The target is a bacterial nucleotidyltransferase domain-containing protein. Its site pairs a helical surface, partly nonpolar and partly acidic, with a neighbouring strand and loops.

Target sequence: MTDGLTPEKRKAIVDTLTANPKVERIVLFGSRAIGTFRTTSDIDIALFGENLTLSDQAALAEAIAELPIAQRVDLLVYHSIENATLREEINQHGVEWFARDKLISG

Starting nanobody binder: EVQLVESGGGLVQPGGSLTLSCAASGFPVSERLMAWYRQAPGKKRELVAFIQRSGRAYYMDSVKGRFTISRDNAKNSVYLQMNSLRAEDTAVYYCAASRKGKPGGSWGQGTLVTVSS

A model of the two together, with the target as the first chain:
């Protein structure tokens, strides 16, 4: 992995976020996704889930902040992003850390 | 000991502005998620805005473009600038901080905002 994060850190983040079943995908973006990061760079994460609310985002961010991780983790909800350039960055350069197995219901 | 003290509430006419302040002690505001909640009479407390440790801010839909949460690390304070106030913004506003190892947030006694003509 070229994002400067240990597998243990990544797992801790993913486990914390996926405890909320509304989280459908977790995508790393920003400097760590494109390889321009410094050791102290933030960990920028986009959450995908059509039912994620502002309260869900805040609670997940709070849970992540309790982890023993030196870097700051910045969470955003993809469908709430107003900045088209940021949305495109995530779509074009994001690195998927998790996708919930979502079969077509029926 | 963590303390959060809200201030700046008051009576204001529709369309008016107020700035709420939250003075924090016992921890650096830069190390926690900081939030403003509000509770109108007879309603559940609702999250209005929060600012992550990175400084990035997020808002409930009904206040986007009208309210701004900000953080001053040197003064160890958080603010909520409220513009274009409406009657439905009437509530007691609470500052809150994330807390390691403790369920249930810390907040003060709140500050009342009344928007009425």
């Amino acid at each position: 992995m070229t994002d400067g994060l240990t597998p243990e850190k990544r797992k801790a983040i993913v486990d914390t976020l996926t405890a909320n079943p509304k989280v459908e995908r977790i995508v790393l973006f920003g400097s760590r996704a494109i390889g321009t990061f410094r050791t102290t760079s933030d960990i920028d994460i986009a959450l995908f889930g059509e039912n994620l609310t502002l309260s869900d985002q805040a609670a997940l961010a709070e849970a992540i902040a309790e982890l023993p991780i030196a870097q700051r983790v910045d969470l955003l909800v993809y469908h709430s992003i107003e900045n088209a350039t940021l949305r495109e960055e995530i779509n074009q350069h994001g690195v998927e850390w998790f996708a919930r197995d979502k079969l077509i219901s029926g | 000991e963590v303390q959060l003290v809200e201030s700046g509430g008051g009576l204001v006419q529709p369309g008016g502005s107020l700035t709420l302040s939250c003075a924090a002690s016992g921890f650096p505001v830069s190390e926690r998620l900081m939030a403003w909640y509000r509770q109108a009479p007879g309603k559940k407390r609702e999250l209005v805005a929060f600012i992550q440790r990175s400084g990035r801010a997020y808002y409930m839909d009904s206040v986007k473009g009208r309210f701004t949460i900000s953080r001053d690390n040197a003064k160890n304070s958080v603010y909520l600038q409220m513009n274009s106030l409406r009657a439905e913004d009437t509530a007691v506003y609470y500052c809150a901080a994330s807390r390691k190892g403790k369920p249930g947030g810390s907040w003060g006694q709140g500050t009342l905002v009344t928007v009425s003509s």

Effects on binding, like the structures, come from computation rather than measurement. Numbering is sequential along each chain, with no antibody scheme.

The binder's CDR2 loop spans the target's helix near Gln57 and its strand near Asp74, while CDR3 meets target Glu62 and Glu66. All mutations are in the binder. Each variant is built on and compared with the running best, initially the starting design.

Binder Ser54 hydrogen-bonds to target Asp74. Would you keep the S54R variant or drop it?

Prediction: Either way; computed binding hardly shifts, and the running best stands. Arg54 forms salt bridges with target Asp42, Asp44 and Asp74, but binder Gln52 and Arg53 lose some packing, which may offset the gain.

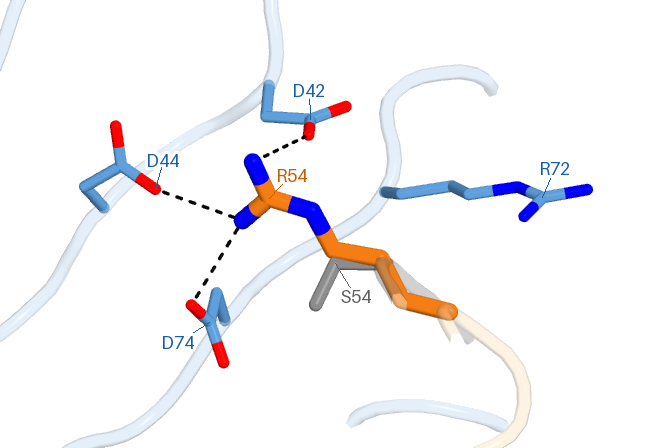
S54R, with the old side chain gray, the new one orange, and target Asp42, Asp44, Arg72 and Asp74 blue. Dashes in these pictures mark polar contacts in a single prediction; the text counts only contacts that most of the models share.

Binder Arg56 forms a salt bridge with target Asp74. Is R56K tolerated without loss of predicted affinity?

Prediction: Yes, and modelled affinity even improves, so R56K is carried forward. Lys56 pairs with both Asp74 and Asp44 of the target, suggesting that its amine sits well between the two acids.

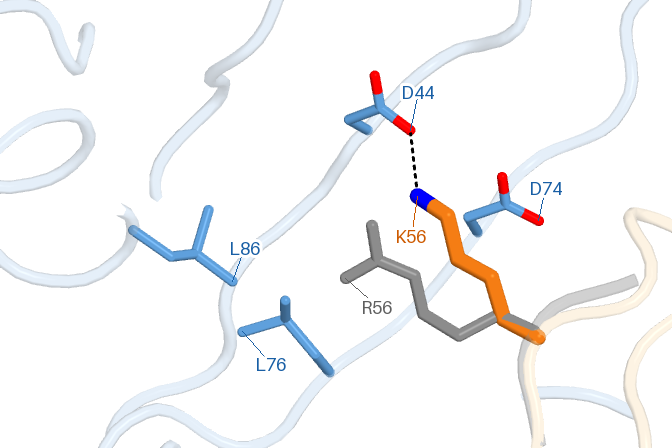
R56K beside target Asp44, Asp74, Leu76 and Leu86.

Binder Gln52 hydrogen-bonds to the backbone of target Leu75, and binder Tyr58 rests against target Gln57 and Leu76. Is Q52W with Y58I expected to enhance or reduce affinity?

Prediction: It is expected to reduce it greatly. No reliable binding arrangement emerges. Tryptophan may crowd the strand while isoleucine removes a flat packing surface, but their effects cannot be separated.

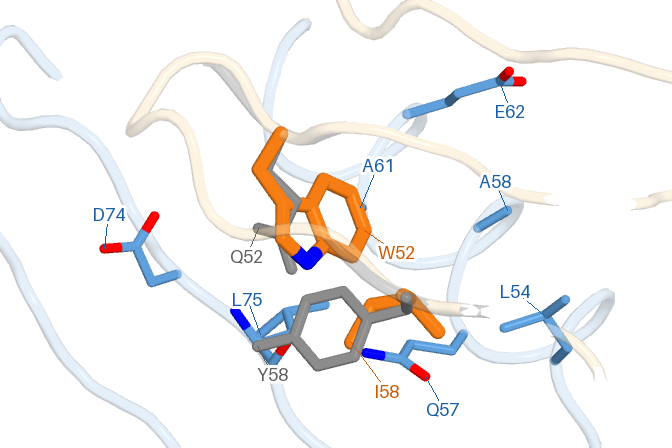
Q52W and Y58I overlaid on the earlier pose, near target Gln57, Ala61, Asp74 and Leu75.

Binder Phe50 covers target Leu54, Gln57 and Ala58, beside binder Tyr58. In CDR3, Lys100 leans on target Glu66 and Gly101 grazes it. Would F50L, Y58L, K100H and G101K together tighten or loosen the grip?

Prediction: Loosen it sharply, leaving the binder's placement uncertain. Losing two aromatic rings is a plausible cause, though the CDR3 mutations may contribute.

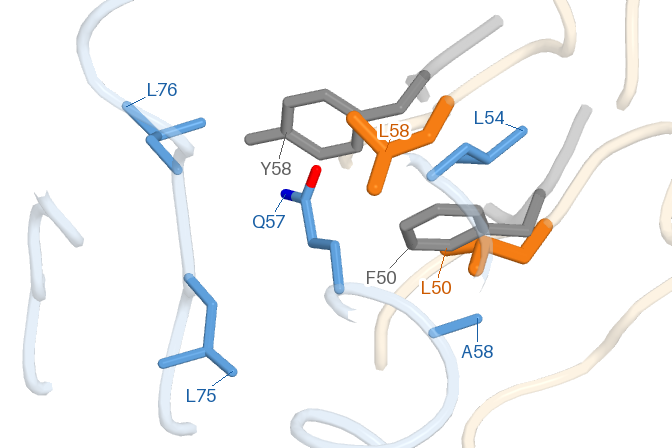
F50L and Y58L with target Leu54, Gln57, Ala58, Leu75 and Leu76.

Binder Tyr59 only brushes target Leu54. Does Y59I make this a better binder?

Prediction: No, a far worse one is expected, with no dependable docking. So slight a contact does not explain the loss; the tyrosine may instead support the binder's own structure.

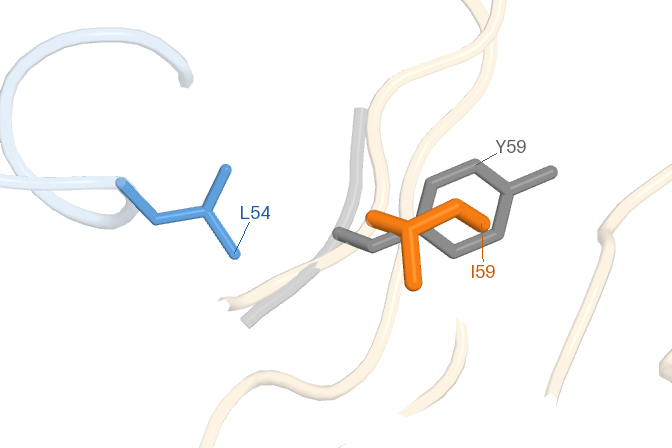
Y59I overlaid on the earlier pose, beside target Leu54.

Binder Leu33, in CDR1, touches target Glu62, while binder Tyr58 lies against target Gln57 and Leu76. Would you keep or drop the variant with L33F and Y58S?

Prediction: Either way; modelled binding is about level, and neither mutation is carried forward. Phe33 spreads over target Ala58, Ala61 and Glu62, and Ser58 hydrogen-bonds to target Gln57. These contacts may compensate for the missing tyrosine ring.

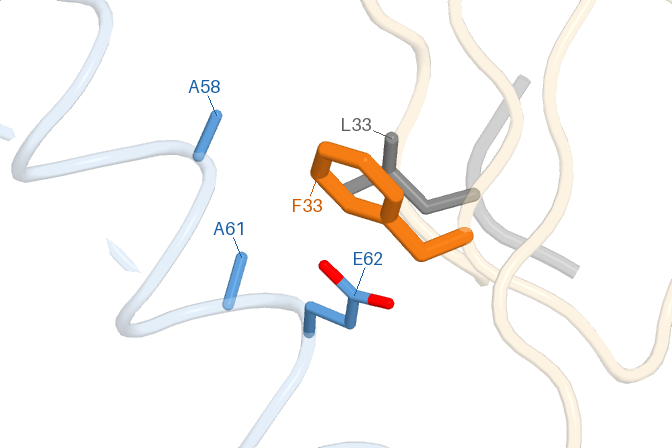
L33F with target Ala58, Ala61 and Glu62.

Binder Arg53 lies along target Arg72, and binder Tyr58 spans target Gln57 and Leu76. Are R53Y and Y58Q tolerated without loss of predicted affinity?

Prediction: No, computed affinity falls. Tyr53 still meets target Arg72, but Gln58 reaches only Gln57. The lost Leu76 contact could be responsible, as could removing a positive charge near an acidic surface.

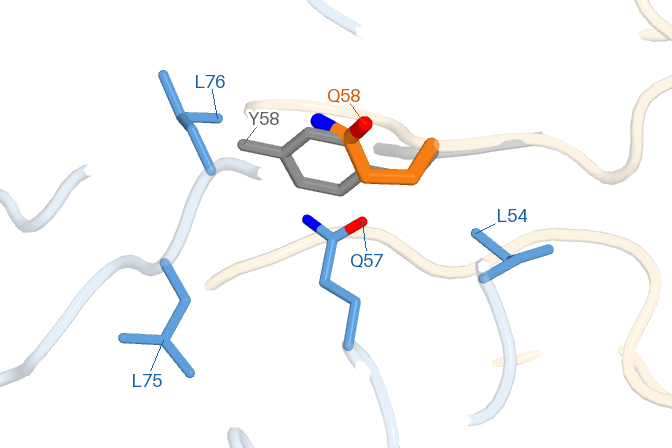
Y58Q with target Leu54, Gln57, Leu75 and Leu76.

Binder Gly101 skims target Glu66, and binder Tyr58 links the target's helix and strand. Is Y58L with G101F expected to enhance or reduce affinity?

Prediction: It is expected to reduce it. Leu58 retains target Gln57 but loses Leu76, and Phe101 finds no lasting partner. Leucine seems to lack the ring's reach, although replacing a flexible glycine may also cost something.

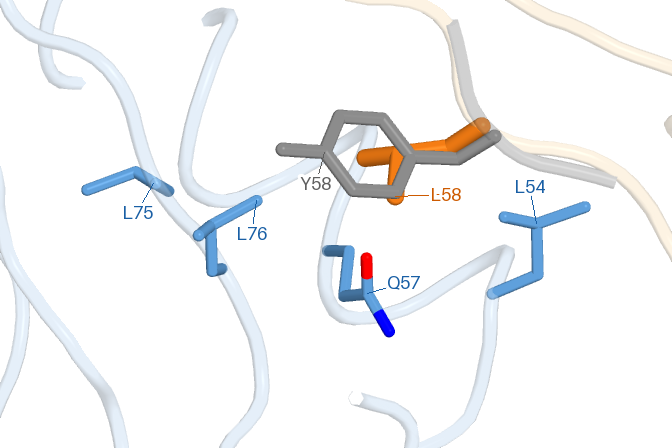
Y58L with target Leu54, Gln57, Leu75 and Leu76.

The binder's Phe50 and Tyr58 both press on target Gln57 and nearby nonpolar residues. Would F50W with Y58N tighten or loosen the grip?

Prediction: Loosen it greatly, with no trustworthy model of the complex. Tryptophan may be too bulky against the helix, and asparagine too small to replace tyrosine.

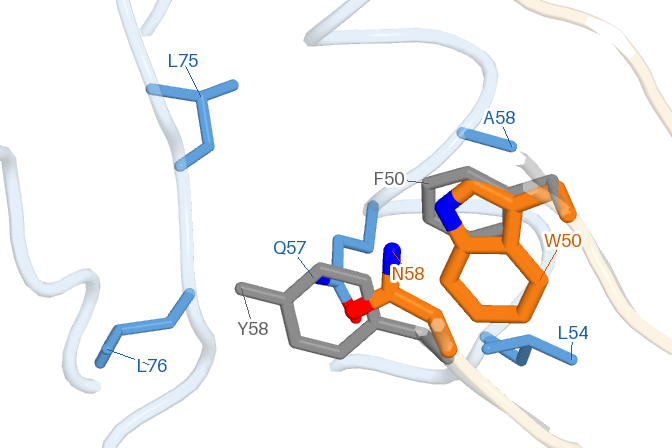
F50W and Y58N overlaid on the earlier pose, near target Leu54, Gln57, Ala58 and Leu76.

Binder Phe50 sits on the target helix and binder Ser54 bonds to target Asp74. In CDR3, Ser98 touches target Glu62 and Arg99 just reaches target Glu66. Do F50W, S54Y, S98Y and R99G make this a better binder?

Prediction: No, a much worse one is expected, and its position is unresolved. Both variants containing F50W fare badly, which casts suspicion on the larger ring without isolating it.

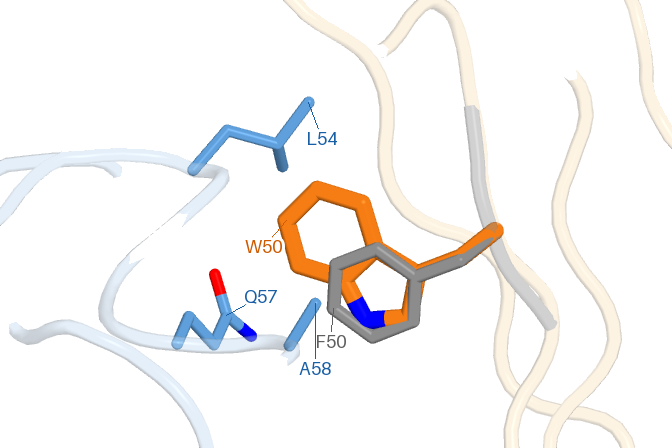
F50W overlaid on the earlier pose, against target Leu54, Gln57 and Ala58.

Binder Arg53 rests against target Arg72 despite their like charges. Would you keep the R53E variant or drop it?

Prediction: Drop it; computed binding suffers badly. Glu53 makes a backbone hydrogen bond to target Arg72 but no salt bridge, and binder Gln52 loses its bond to target Leu75. The site's overall acidity probably matters more than one neighbouring arginine.

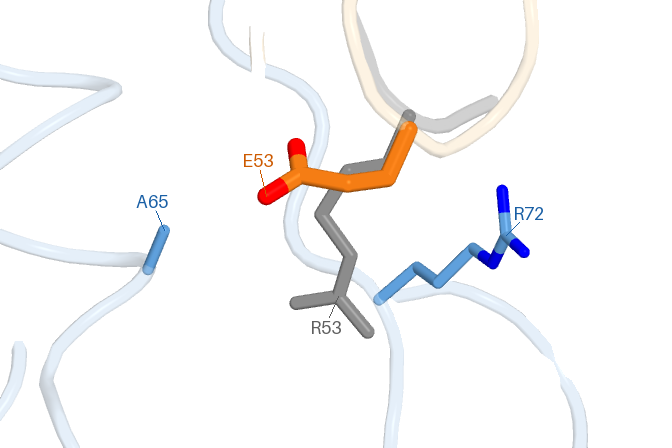
R53E with target Ala65 and Arg72.

Binder Ser54 hydrogen-bonds to target Asp74, and binder Lys100 contacts target Glu66. Are S54Y and K100R tolerated without loss of predicted affinity?

Prediction: Yes, and modelled affinity rises, so both join the running best. Tyr54 lies against target Arg72 and hydrogen-bonds to the backbone of Val73, while Arg100 has no stable target contact. Binder Arg53 and Ser98 gain polar contacts with target Glu62, though binder Gln52 and Lys56 release target Leu75 and Asp44, respectively. The tyrosine offers the more direct explanation, but K100R could help by reshaping CDR3.

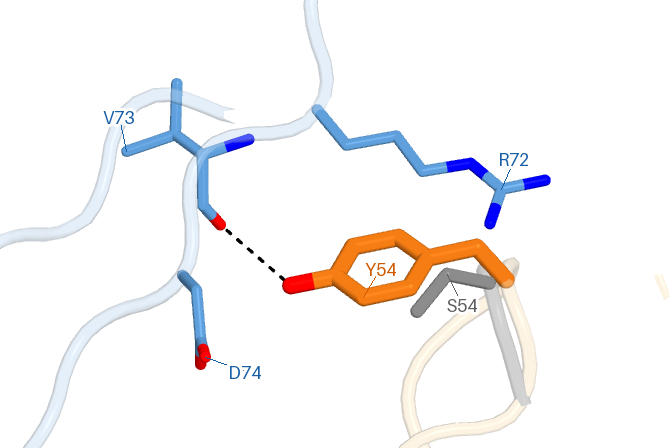
S54Y near target Arg72, Val73 and Asp74, with the old binder overlaid on the new pose.

Binder Phe50 covers the helix, and binder Tyr54 meets target Arg72 and Val73. In CDR3, Lys102 grazes target Glu62, and Pro103 nestles against target Ala58, Ala59 and Glu62. Are F50S, Y54K, K102H and P103L together expected to enhance or reduce affinity?

Prediction: They are expected to reduce it severely, and no convincing complex results. Several packing surfaces change at once, so no single mutation can be blamed.

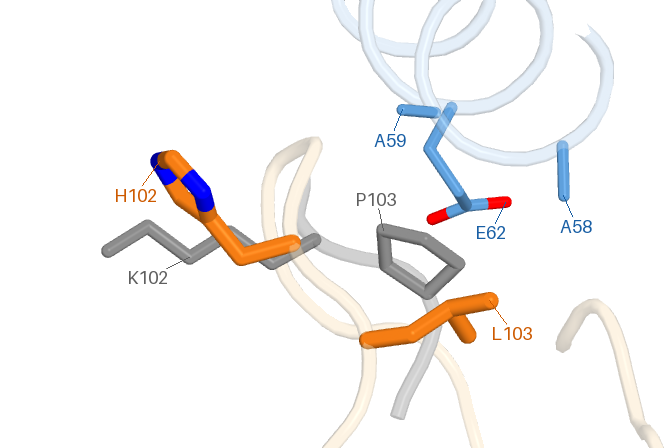
P103L and K102H overlaid on the earlier pose, near target Ala58, Ala59 and Glu62.

Binder Ser98 hydrogen-bonds to target Glu62. Would S98D tighten or loosen the grip?

Prediction: Loosen it drastically; the binder can no longer be placed with confidence. Repulsion is the likely reason, since aspartate would put a negative charge beside the target's glutamate.

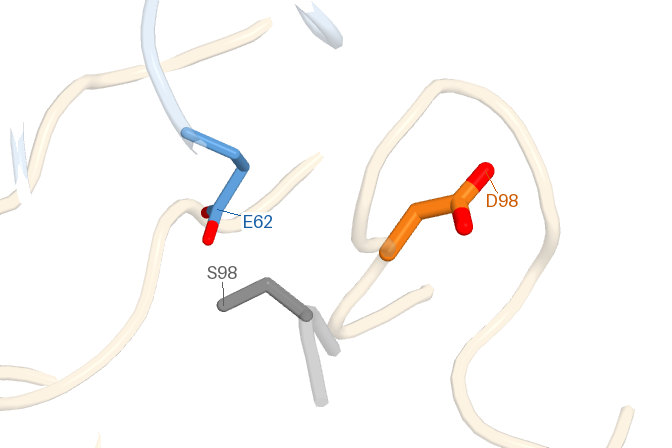
S98D beside target Glu62.

In CDR2, Tyr54 contacts target Arg72 and Val73, and Lys56 pairs with target Asp74. In CDR3, Ser98 bonds to target Glu62, while Gly105 has no consistent partner. Do Y54S, K56R, S98K and G105K make this a better binder?

Prediction: Yes, a far better one is expected, and all four are carried forward. Lys98 lies along target Glu62 and forms a salt bridge with Glu66, while Lys105 pairs with Glu62. The restored Ser54 and Arg56 contact target Asp74, and binder Gln52 regains its bond to target Leu75. Matching the helix's negative charge probably drives the gain, though neither lysine is tested alone.

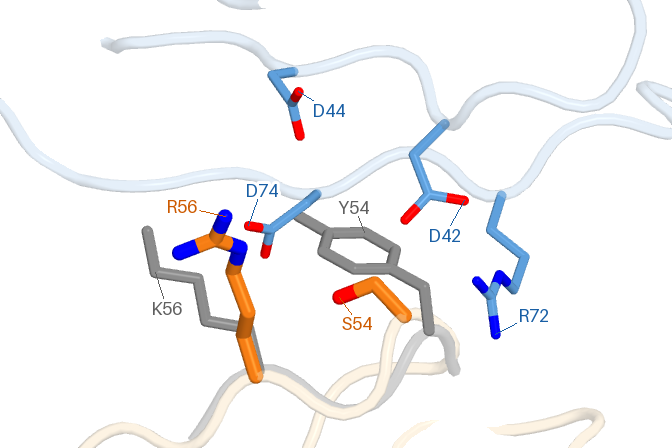
Y54S and K56R near target Asp42, Asp44, Arg72 and Asp74, with the old binder overlaid on the new pose.

Binder Gln52 touches target Ala61 and hydrogen-bonds to the backbone of Leu75. Would you keep the Q52N variant or drop it?

Prediction: Drop it; computed binding falls steeply, with no settled arrangement. Asparagine keeps the amide but is one carbon shorter, so reach may matter. The hydrogen bond is unlikely to be the whole story, since an earlier running best lacks it.

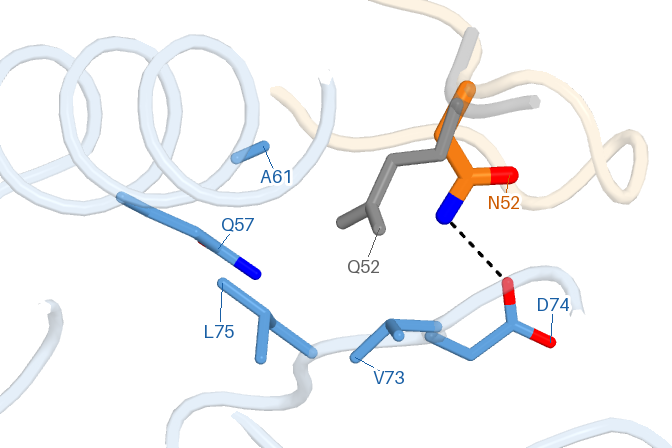
Q52N with target Gln57, Ala61, Val73, Asp74 and Leu75.

The overall best is the variant made by Y54S, K56R, S98K and G105K. It differs from the start only by S98K, K100R and G105K, and is predicted to bind far better, with a confidently modelled interface.

Final sequence: EVQLVESGGGLVQPGGSLTLSCAASGFPVSERLMAWYRQAPGKKRELVAFIQRSGRAYYMDSVKGRFTISRDNAKNSVYLQMNSLRAEDTAVYYCAAKRRGKPGKSWGQGTLVTVSS

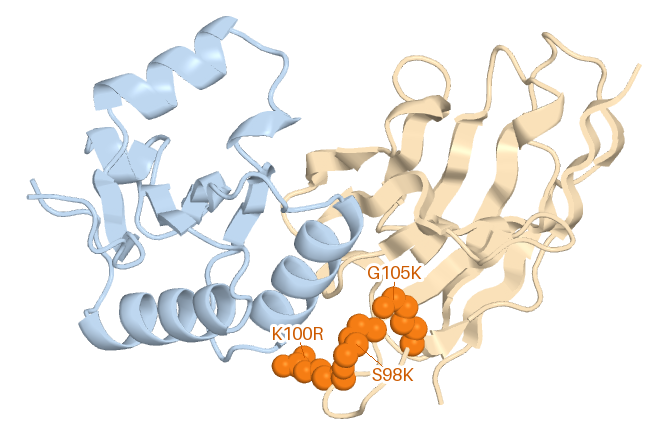
The final complex, with the target pale blue, the binder pale orange and side chains that differ from the start as orange spheres.

Against this target, the predictions favor positive side chains facing the acidic patches: binder Lys98 and Lys105 for target Glu66 and Glu62, and lysine or arginine at binder position 56 for target Asp74. They favor binder Leu47 and Phe50 over target Leu54, Tyr58 reaching from helix to strand, Gln52 at the strand's backbone, and Arg53 alongside target Arg72. Binder position 54 is more permissive, accommodating serine, arginine or tyrosine.

The predictions disfavor acids at binder positions 53 and 98, shortening Gln52, and exchanging Tyr59 for isoleucine. On the less direct evidence of combined mutations, they also favor leaving Phe50 alone and keeping Tyr58 unless other contacts make up for its ring.